A lone phenylalanine sits among methionines and isoleucines in a largely helical site on our target, a transcriptional antiterminator from Clostridium. Beside this hydrophobic surface runs a loop bearing two glutamates. The binder is a nanobody.

Target sequence: MDLTLRLKLLKDGAQIDEDTYNNLLKIIESFKKDFQIELSEENGGMFITHLAVALERIKKKELVEPIEELIFEEVRNDKNFKKANDILGSLENDINISVPEVERPFILMHIVTLLSK

Starting nanobody: QVKLEESGGGLVQAGRSLRLSCAASEHTSDIIFMGWFRQAPGKERESVAVIAILLGRTSYADSVKGRFTISRDNAKKTLYLQMNSLKPEDTAVYYCAARGVGAGQYDSWGQGTQVTVSS

Folding the sequences together gives this model.
């Protein structure tokens, strides 16, 4: 299954709306164009799935339990943390959505993992 | 939702050890955190030990560091908590929990197993 099919299934199954679907497509394209990373089902399926659910939660202003602080310490100490944080900031600008502070550690965890190859 | 079943609880003297097991059903590939939580009578449930699967990192409550070890057997889909040097204050119901990709909270919970540490 490729990422485009994954997104279509999430939308057709009413797990994300059209706006979130389009934002996820922008994010995939931004990784390719701006960061020279081609997201695939293998390297990006879990990341894109997390974003799909998180973006809907952010829209609905729903609660999320914070990540464990010692786990987030490991994310902050990752050699790719600064790059991951820059990438997230760029994505926020591309889709005009500000990610709440409680949500950022989870997304950053996925991005540092993606950058580790 | 993944189905979780705990085992290994019981009555034990202080200073002794117990090993808790948590068997997970199918669909564990979409889990990003697994952990052990505990709740003593009259207290709120608290995190004991967590494993972040993507990072391969563990986190422990200060009260159990150096005494408890969380581990995971991916092939057997089993989470473990090795509890050494048990103290009466470790007495609680222990729960296994999992947090799926994208989940806003731990969304799969076992039924719990009682651990009682006598002095």
């Amino acid at each position: 299954m490729d990422l485009t099919l994954r997104l279509k299934l999430l939308k057709d199954g009413a797990q994300i709306d059209e706006d979130t679907y389009n934002n996820l497509l922008k994010i995939i394209e931004s990784f390719k164009k701006d960061f020279q990373i081609e997201l695939s089902e293998e390297n990006g399926g879990m990341f894109i799935t997390h974003l799909a659910v998180a973006l809907e939660r952010i829209k609905k202003k729903e609660l999320v339990e914070p990540i464990e602080e010692l786990i987030f310490e490991e994310v902050r100490n990752d050699k790719n943390f600064k790059k991951a944080n820059d990438i997230l900031g760029s994505l926020e600008n591309d889709i005009n959505i500000s990610v709440p502070e409680v949500e950022r550690p989870f997304i950053l965890m996925h991005i540092v993992t993606l950058l580790s190859k | 939702q993944v189905k979780l079943e705990e085992s290994g609880g019981g009555l034990v003297q202080a200073g002794r050890s117990l090993r808790l097991s948590c068997a997970a059903s199918e669909h564990t590939s979409d889990i990003i955190f697994m952990g052990w939580f505990r709740q003593a009578p009259g207290k709120e449930r608290e995190s004991v030990a967590v494993i972040a699967i993507l990072l391969g990192r563990t986190s422990y409550a200060d009260s159990v560091k150096g005494r408890f070890t969380i581990s995971r057997d991916n092939a057997k889909k089993t989470l473990y908590l090795q509890m050494n040097s048990l103290k009466p204050e470790d007495t609680a119901v222990y729960y296994c929990a999992a947090r799926g990709v994208g989940a806003g909270q731990y969304d799969s919970w076992g039924q719990g197993t009682q651990v009682t540490v006598s002095s």

Residues are numbered sequentially along each chain, without an antibody numbering scheme. All structures, and all verdicts on whether a mutation strengthens binding, weakens it or leaves it alone, are computed rather than measured. Each step mutates the parent sequence, the best design so far, and is compared with it.

Step 1 combines L55F in CDR2 with G102W in CDR3 and scores far below the parent sequence. Before the change, binder L55 rests against target M109, and the backbone of binder G102 hydrogen-bonds to target H50 and R57. The variant cannot be placed reliably on the target. A glycine so close to the surface may leave no room for tryptophan, but the two mutations are not separated.

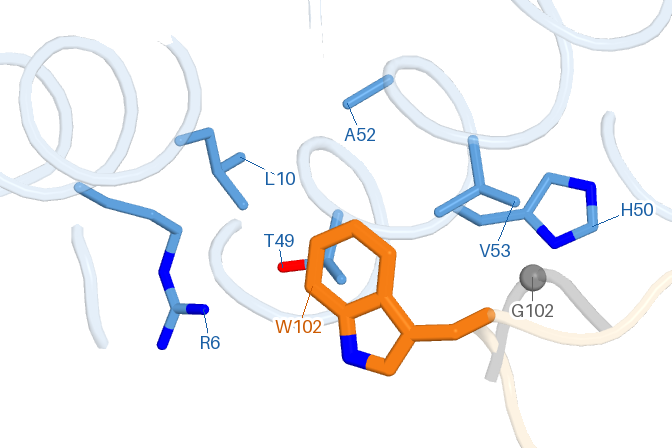
G102W overlaid on the earlier pose near target T49, H50 and V53, with the old side chain gray, the new one orange and target residues blue. Throughout, dashed lines are the polar contacts of just the one model drawn; the text counts only contacts that most of the models share.

In step 2, R99Y is predicted to bind much more weakly. This CDR3 arginine donates a hydrogen bond to the backbone of target E65 and lies against target E65 and F106. The tyrosine variant yields no trustworthy complex, perhaps because a rigid ring cannot reproduce arginine's flexible reach to that backbone.

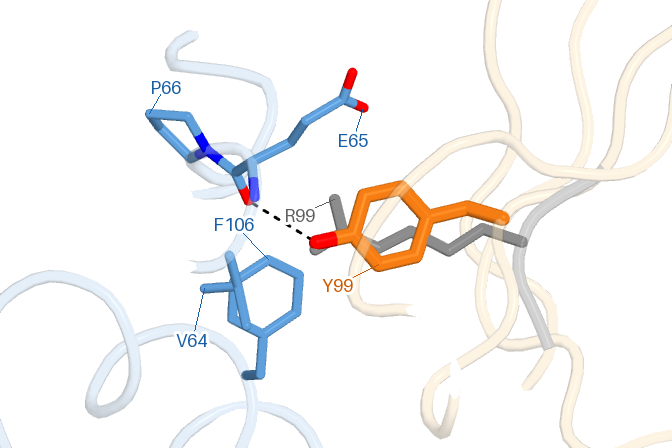
R99Y with target V64, E65, P66 and F106.

Step 3, Q105R in CDR3, scores above the parent sequence. Glutamine and arginine both lie against target E65, so the contacts alone do not explain the gain. A positive charge near the acidic loop is a plausible reason, although no salt bridge appears in this model. R105 is carried forward.

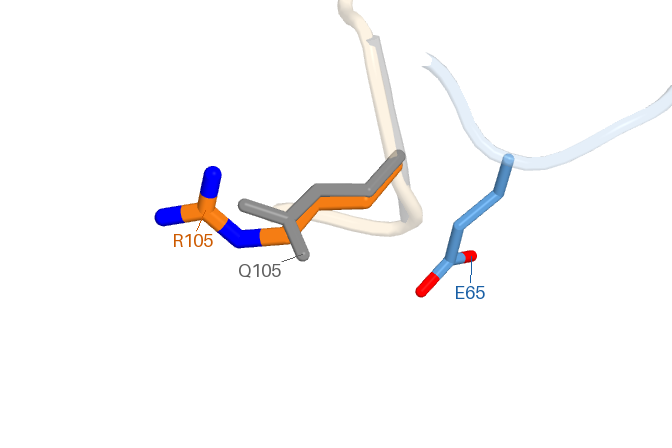
Q105R beside target E65.

Step 4 pairs I32L in CDR1 with G104P in CDR3, and the variant is predicted to bind more tightly. Binder I32 only grazes target M46 and M109, whereas leucine settles against both. Proline keeps the glycine's backbone hydrogen bond with target E65 and adds contact with target V64. Both changes bring nonpolar surfaces together, and both join the parent sequence.

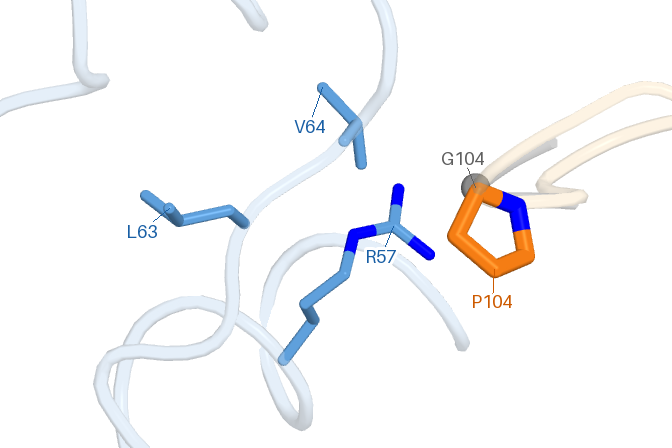
G104P with target R57, L63 and V64.

With I31Y in CDR1, step 5 scores below the parent sequence. Either side chain merely brushes target M46, so the ring finds no new partner. Some contacts appear elsewhere, including a salt bridge from binder R105 to target E65, which leaves the decline unexplained.

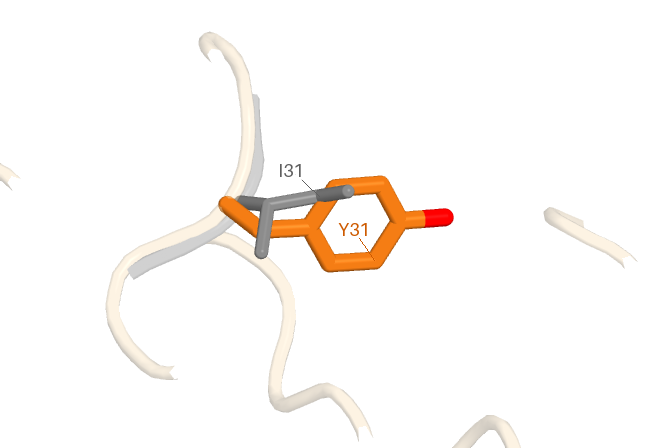
I31Y, with no target residue near enough to be drawn.

Step 6 makes V101F in CDR3, and predicted binding is much weaker. The valine nestles against target M46, T49 and H50; with phenylalanine, no dependable binding arrangement emerges. Both residues are hydrophobic, so the likely problem is a large ring in a space suited to a small branched group.

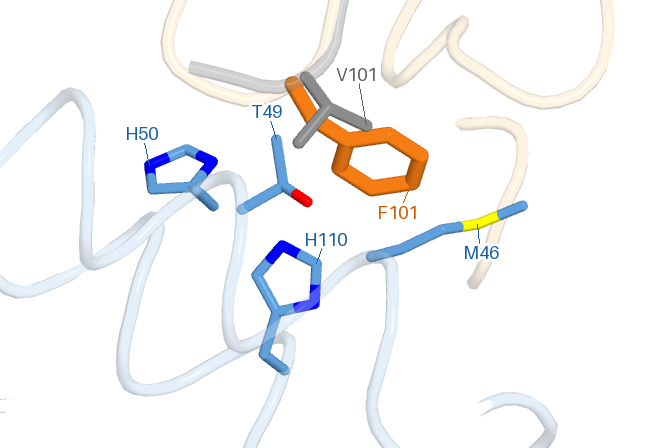
V101F among target M46, T49, H50 and H110.

Step 7 changes two CDR1 neighbors, L32T and F33N, and scores far below the parent sequence. Binder L32 covers target M46 and M109, while binder F33 spans target I67, F106 and M109. Threonine only skims target M46 and H110, and asparagine scarcely reaches target I71 and M109. Together, these smaller polar residues probably leave the hydrophobic patch poorly covered.

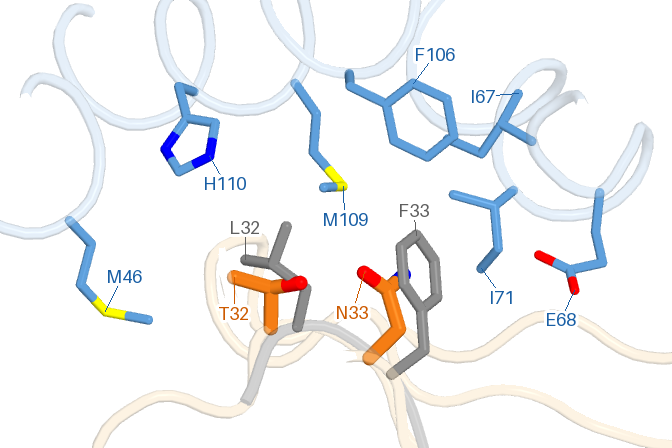
L32T and F33N facing target M46, I67, I71, F106 and M109.

In step 8, A52D in CDR2 plus Y106P in CDR3 is predicted to bind far more weakly. Binder A52 touches target I71, whereas the aspartate meets target M109, putting a charge against nonpolar surface near the acidic target E74. Proline loses the tyrosine's hydrogen bond to target E68 and hardly reaches the loop. Binder L55 also leaves target M109. Either mutation could be costly.

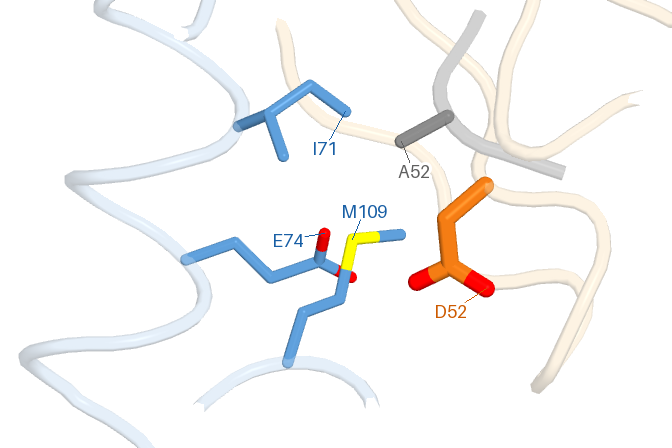
A52D with target I71, E74 and M109.

Step 9 tests Y106R alone, which scores far below the parent sequence. The hydrogen bond to target E68 disappears, and the arginine lies against target E65 instead. Other contacts shift, with binder F33 losing target M109 and binder A52 losing target I71. Positive charge near this acidic loop is apparently no substitute for the tyrosine's particular geometry.

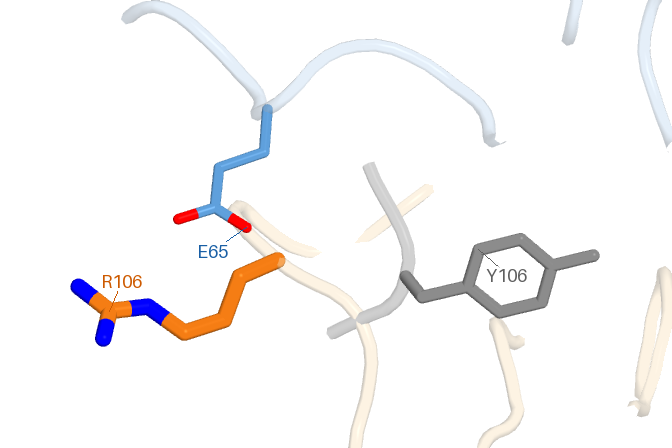
Y106R near target E65, with the old binder overlaid on the new pose.

Step 10, V50K in CDR2, is predicted to bind much more weakly. Valine contacts target E68, and lysine keeps that contact while adding a salt bridge, so the contacts do not account for the loss. One possibility is that stripping water from a lysine inside the interface costs more than the ion pair returns.

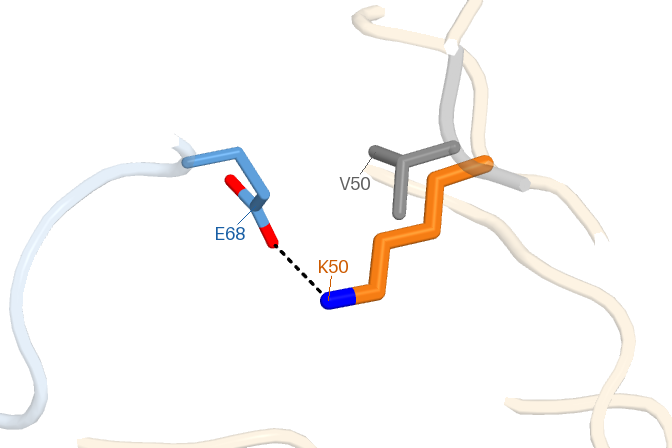
V50K beside target E68.

The CDR3 mutations of step 11, G102T and R105K, together score below the parent sequence. Threonine gains contact with target V53 and retains the backbone hydrogen bond to target R57, but loses the one to target H50. Next door, binder V101 slips off target T49. Lysine touches target E65 just as arginine does. This suggests that a side chain at 102 displaces the loop, though the lysine may also contribute.

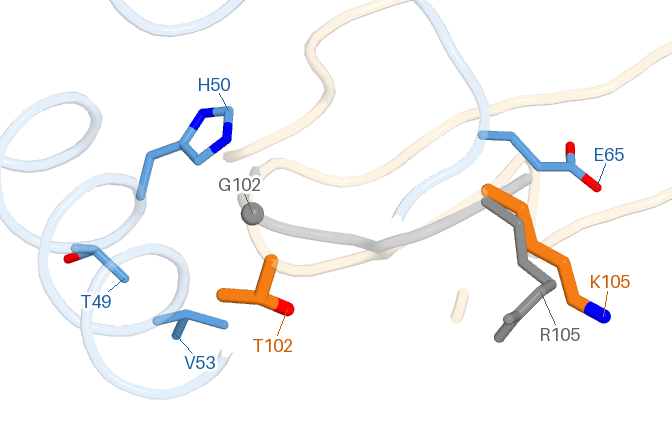
G102T and R105K with target T49, H50, V53 and E65.

Step 12 is the reversion P104G, and it is predicted to bind more weakly. The backbone hydrogen bond with target E65 survives, but the contact with target V64 goes. Because binder L32 stays in place, this isolates one half of step 4: proline helps in its own right, presumably through that contact and perhaps by stiffening CDR3.

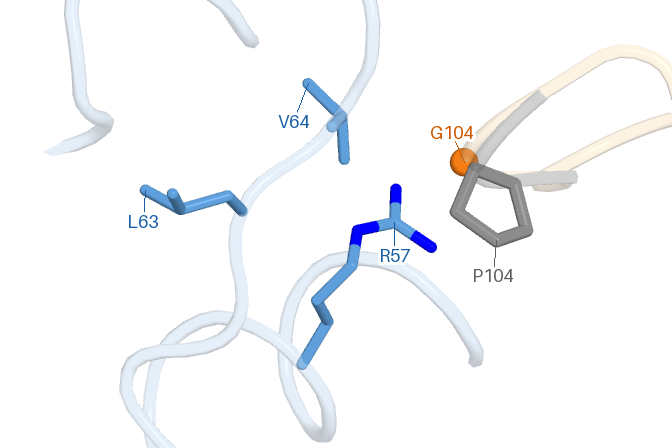
P104G with target R57, L63 and V64.

Step 13 joins L54F in CDR2 to G102Q in CDR3 and scores far below the parent sequence. Binder L54 normally sits against target M46 and H110, and binder G102 bonds through its backbone to target H50 and R57. No reliable complex is found for the variant. Crowding is a reasonable guess, consistent with the other replacements of G102, but each of those also comes with a second mutation.

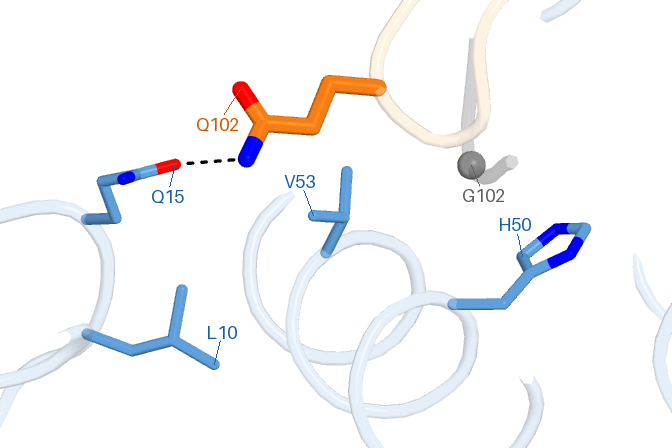
G102Q with target L10, Q15, H50 and V53.

In step 14, the CDR2 pair A52I and R57K scores above the parent sequence. Isoleucine keeps alanine's contact with target I71 and extends to target E74, while lysine preserves the arginine's salt bridge to that glutamate. Binder V50 moves from target E68 onto target L70 and I71, and binder F33 gains target I71 as binder S59 loses it. Fuller hydrophobic packing there may explain the gain, although neither mutation is tested alone. Both enter the parent sequence.

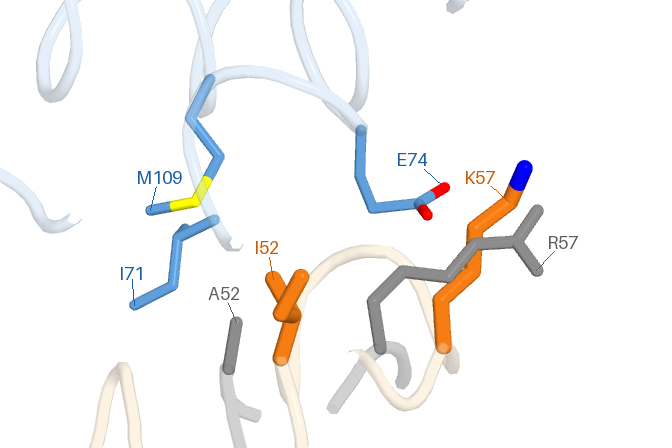
A52I and R57K with target I71, E74 and M109.

Step 15 introduces L54Y and Y106S, and predicted binding is far weaker. Tyrosine at 54 keeps the leucine's contacts with target M46, M109 and H110, reaches target T113 and hydrogen-bonds to the histidine. Serine at 106 gives up both packing and hydrogen bonding with target E68, making a backbone hydrogen bond to target E65 instead. Binder L32 and S59 also lose contacts. Step 9 makes the loss of Y106 the natural suspect, but L54Y cannot be judged separately.

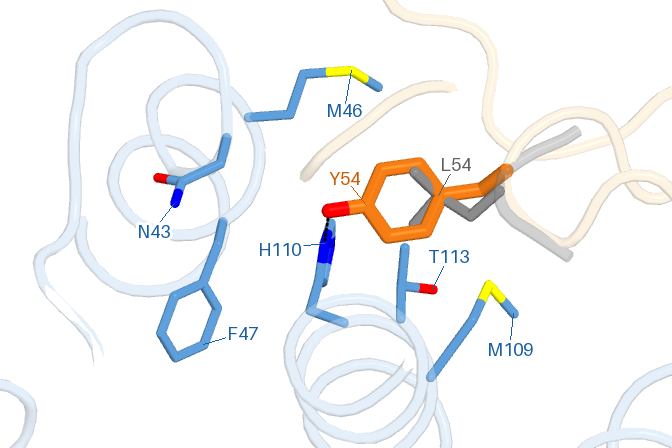
L54Y among target M46, M109, H110 and T113.

Step 16, with L55F and R99W, scores far below the parent sequence. Phenylalanine adds target V75 and V112 to the leucine's contacts with target E74 and M109. Tryptophan lies against target E65 and F106 but lacks the arginine's hydrogen bond to the loop backbone, and the salt bridge from binder K57 to target E74 breaks. The extra aromatic surface seems not to repay the lost polar interactions.

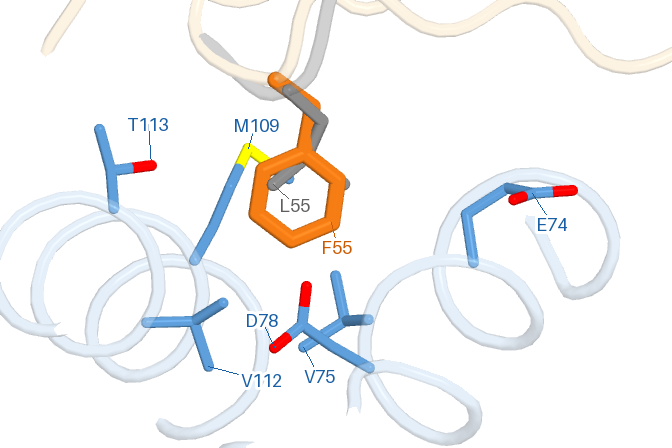
L55F with target E74, V75, M109 and V112.

The best design overall comes from step 14. It carries I32L, A52I, R57K, G104P and Q105R, and is predicted to bind much more tightly than the starting nanobody, with a confidently modelled interface.

Final sequence: QVKLEESGGGLVQAGRSLRLSCAASEHTSDILFMGWFRQAPGKERESVAVIIILLGKTSYADSVKGRFTISRDNAKKTLYLQMNSLKPEDTAVYYCAARGVGAPRYDSWGQGTQVTVSS

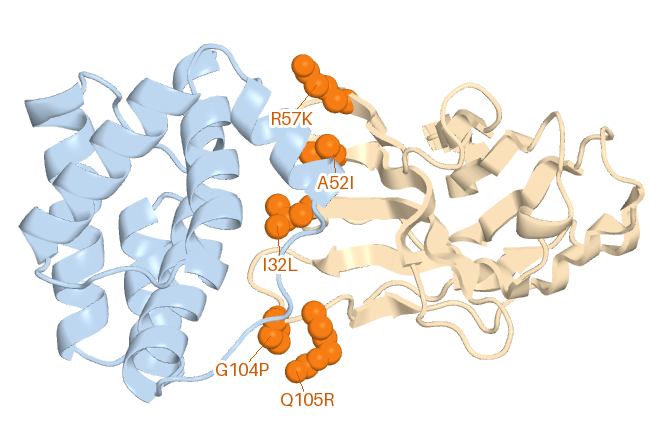
The final complex, with the target pale blue, the binder pale orange and the side chains that differ from the start as orange spheres.

For this target, the predictions favor a binder that covers the helical patch of M46, I71, F106 and M109 with well-fitted nonpolar side chains. Binder L32 and F33 do this from CDR1, V50, I52, L54 and L55 from CDR2, and a compact V101 from CDR3. At the edge, a positive residue at binder position 57 pairs with target E74.

Along the target's acidic loop, the predictions favor specific geometry: binder R99 bonding to the backbone of target E65, binder P104 against target V64, binder R105 beside target E65, and binder Y106 bonding to target E68. Glycine remains the safest choice at binder position 102, where the backbone itself meets the target.

The predictions argue against aromatic rings at binder positions 99 and 101, small polar residues at 32 and 33 together, lysine at 50, and giving up the tyrosine at 106. An added contact or salt bridge is not enough on its own, and the favored designs add modest packing or charge while keeping the existing hydrogen bonds intact.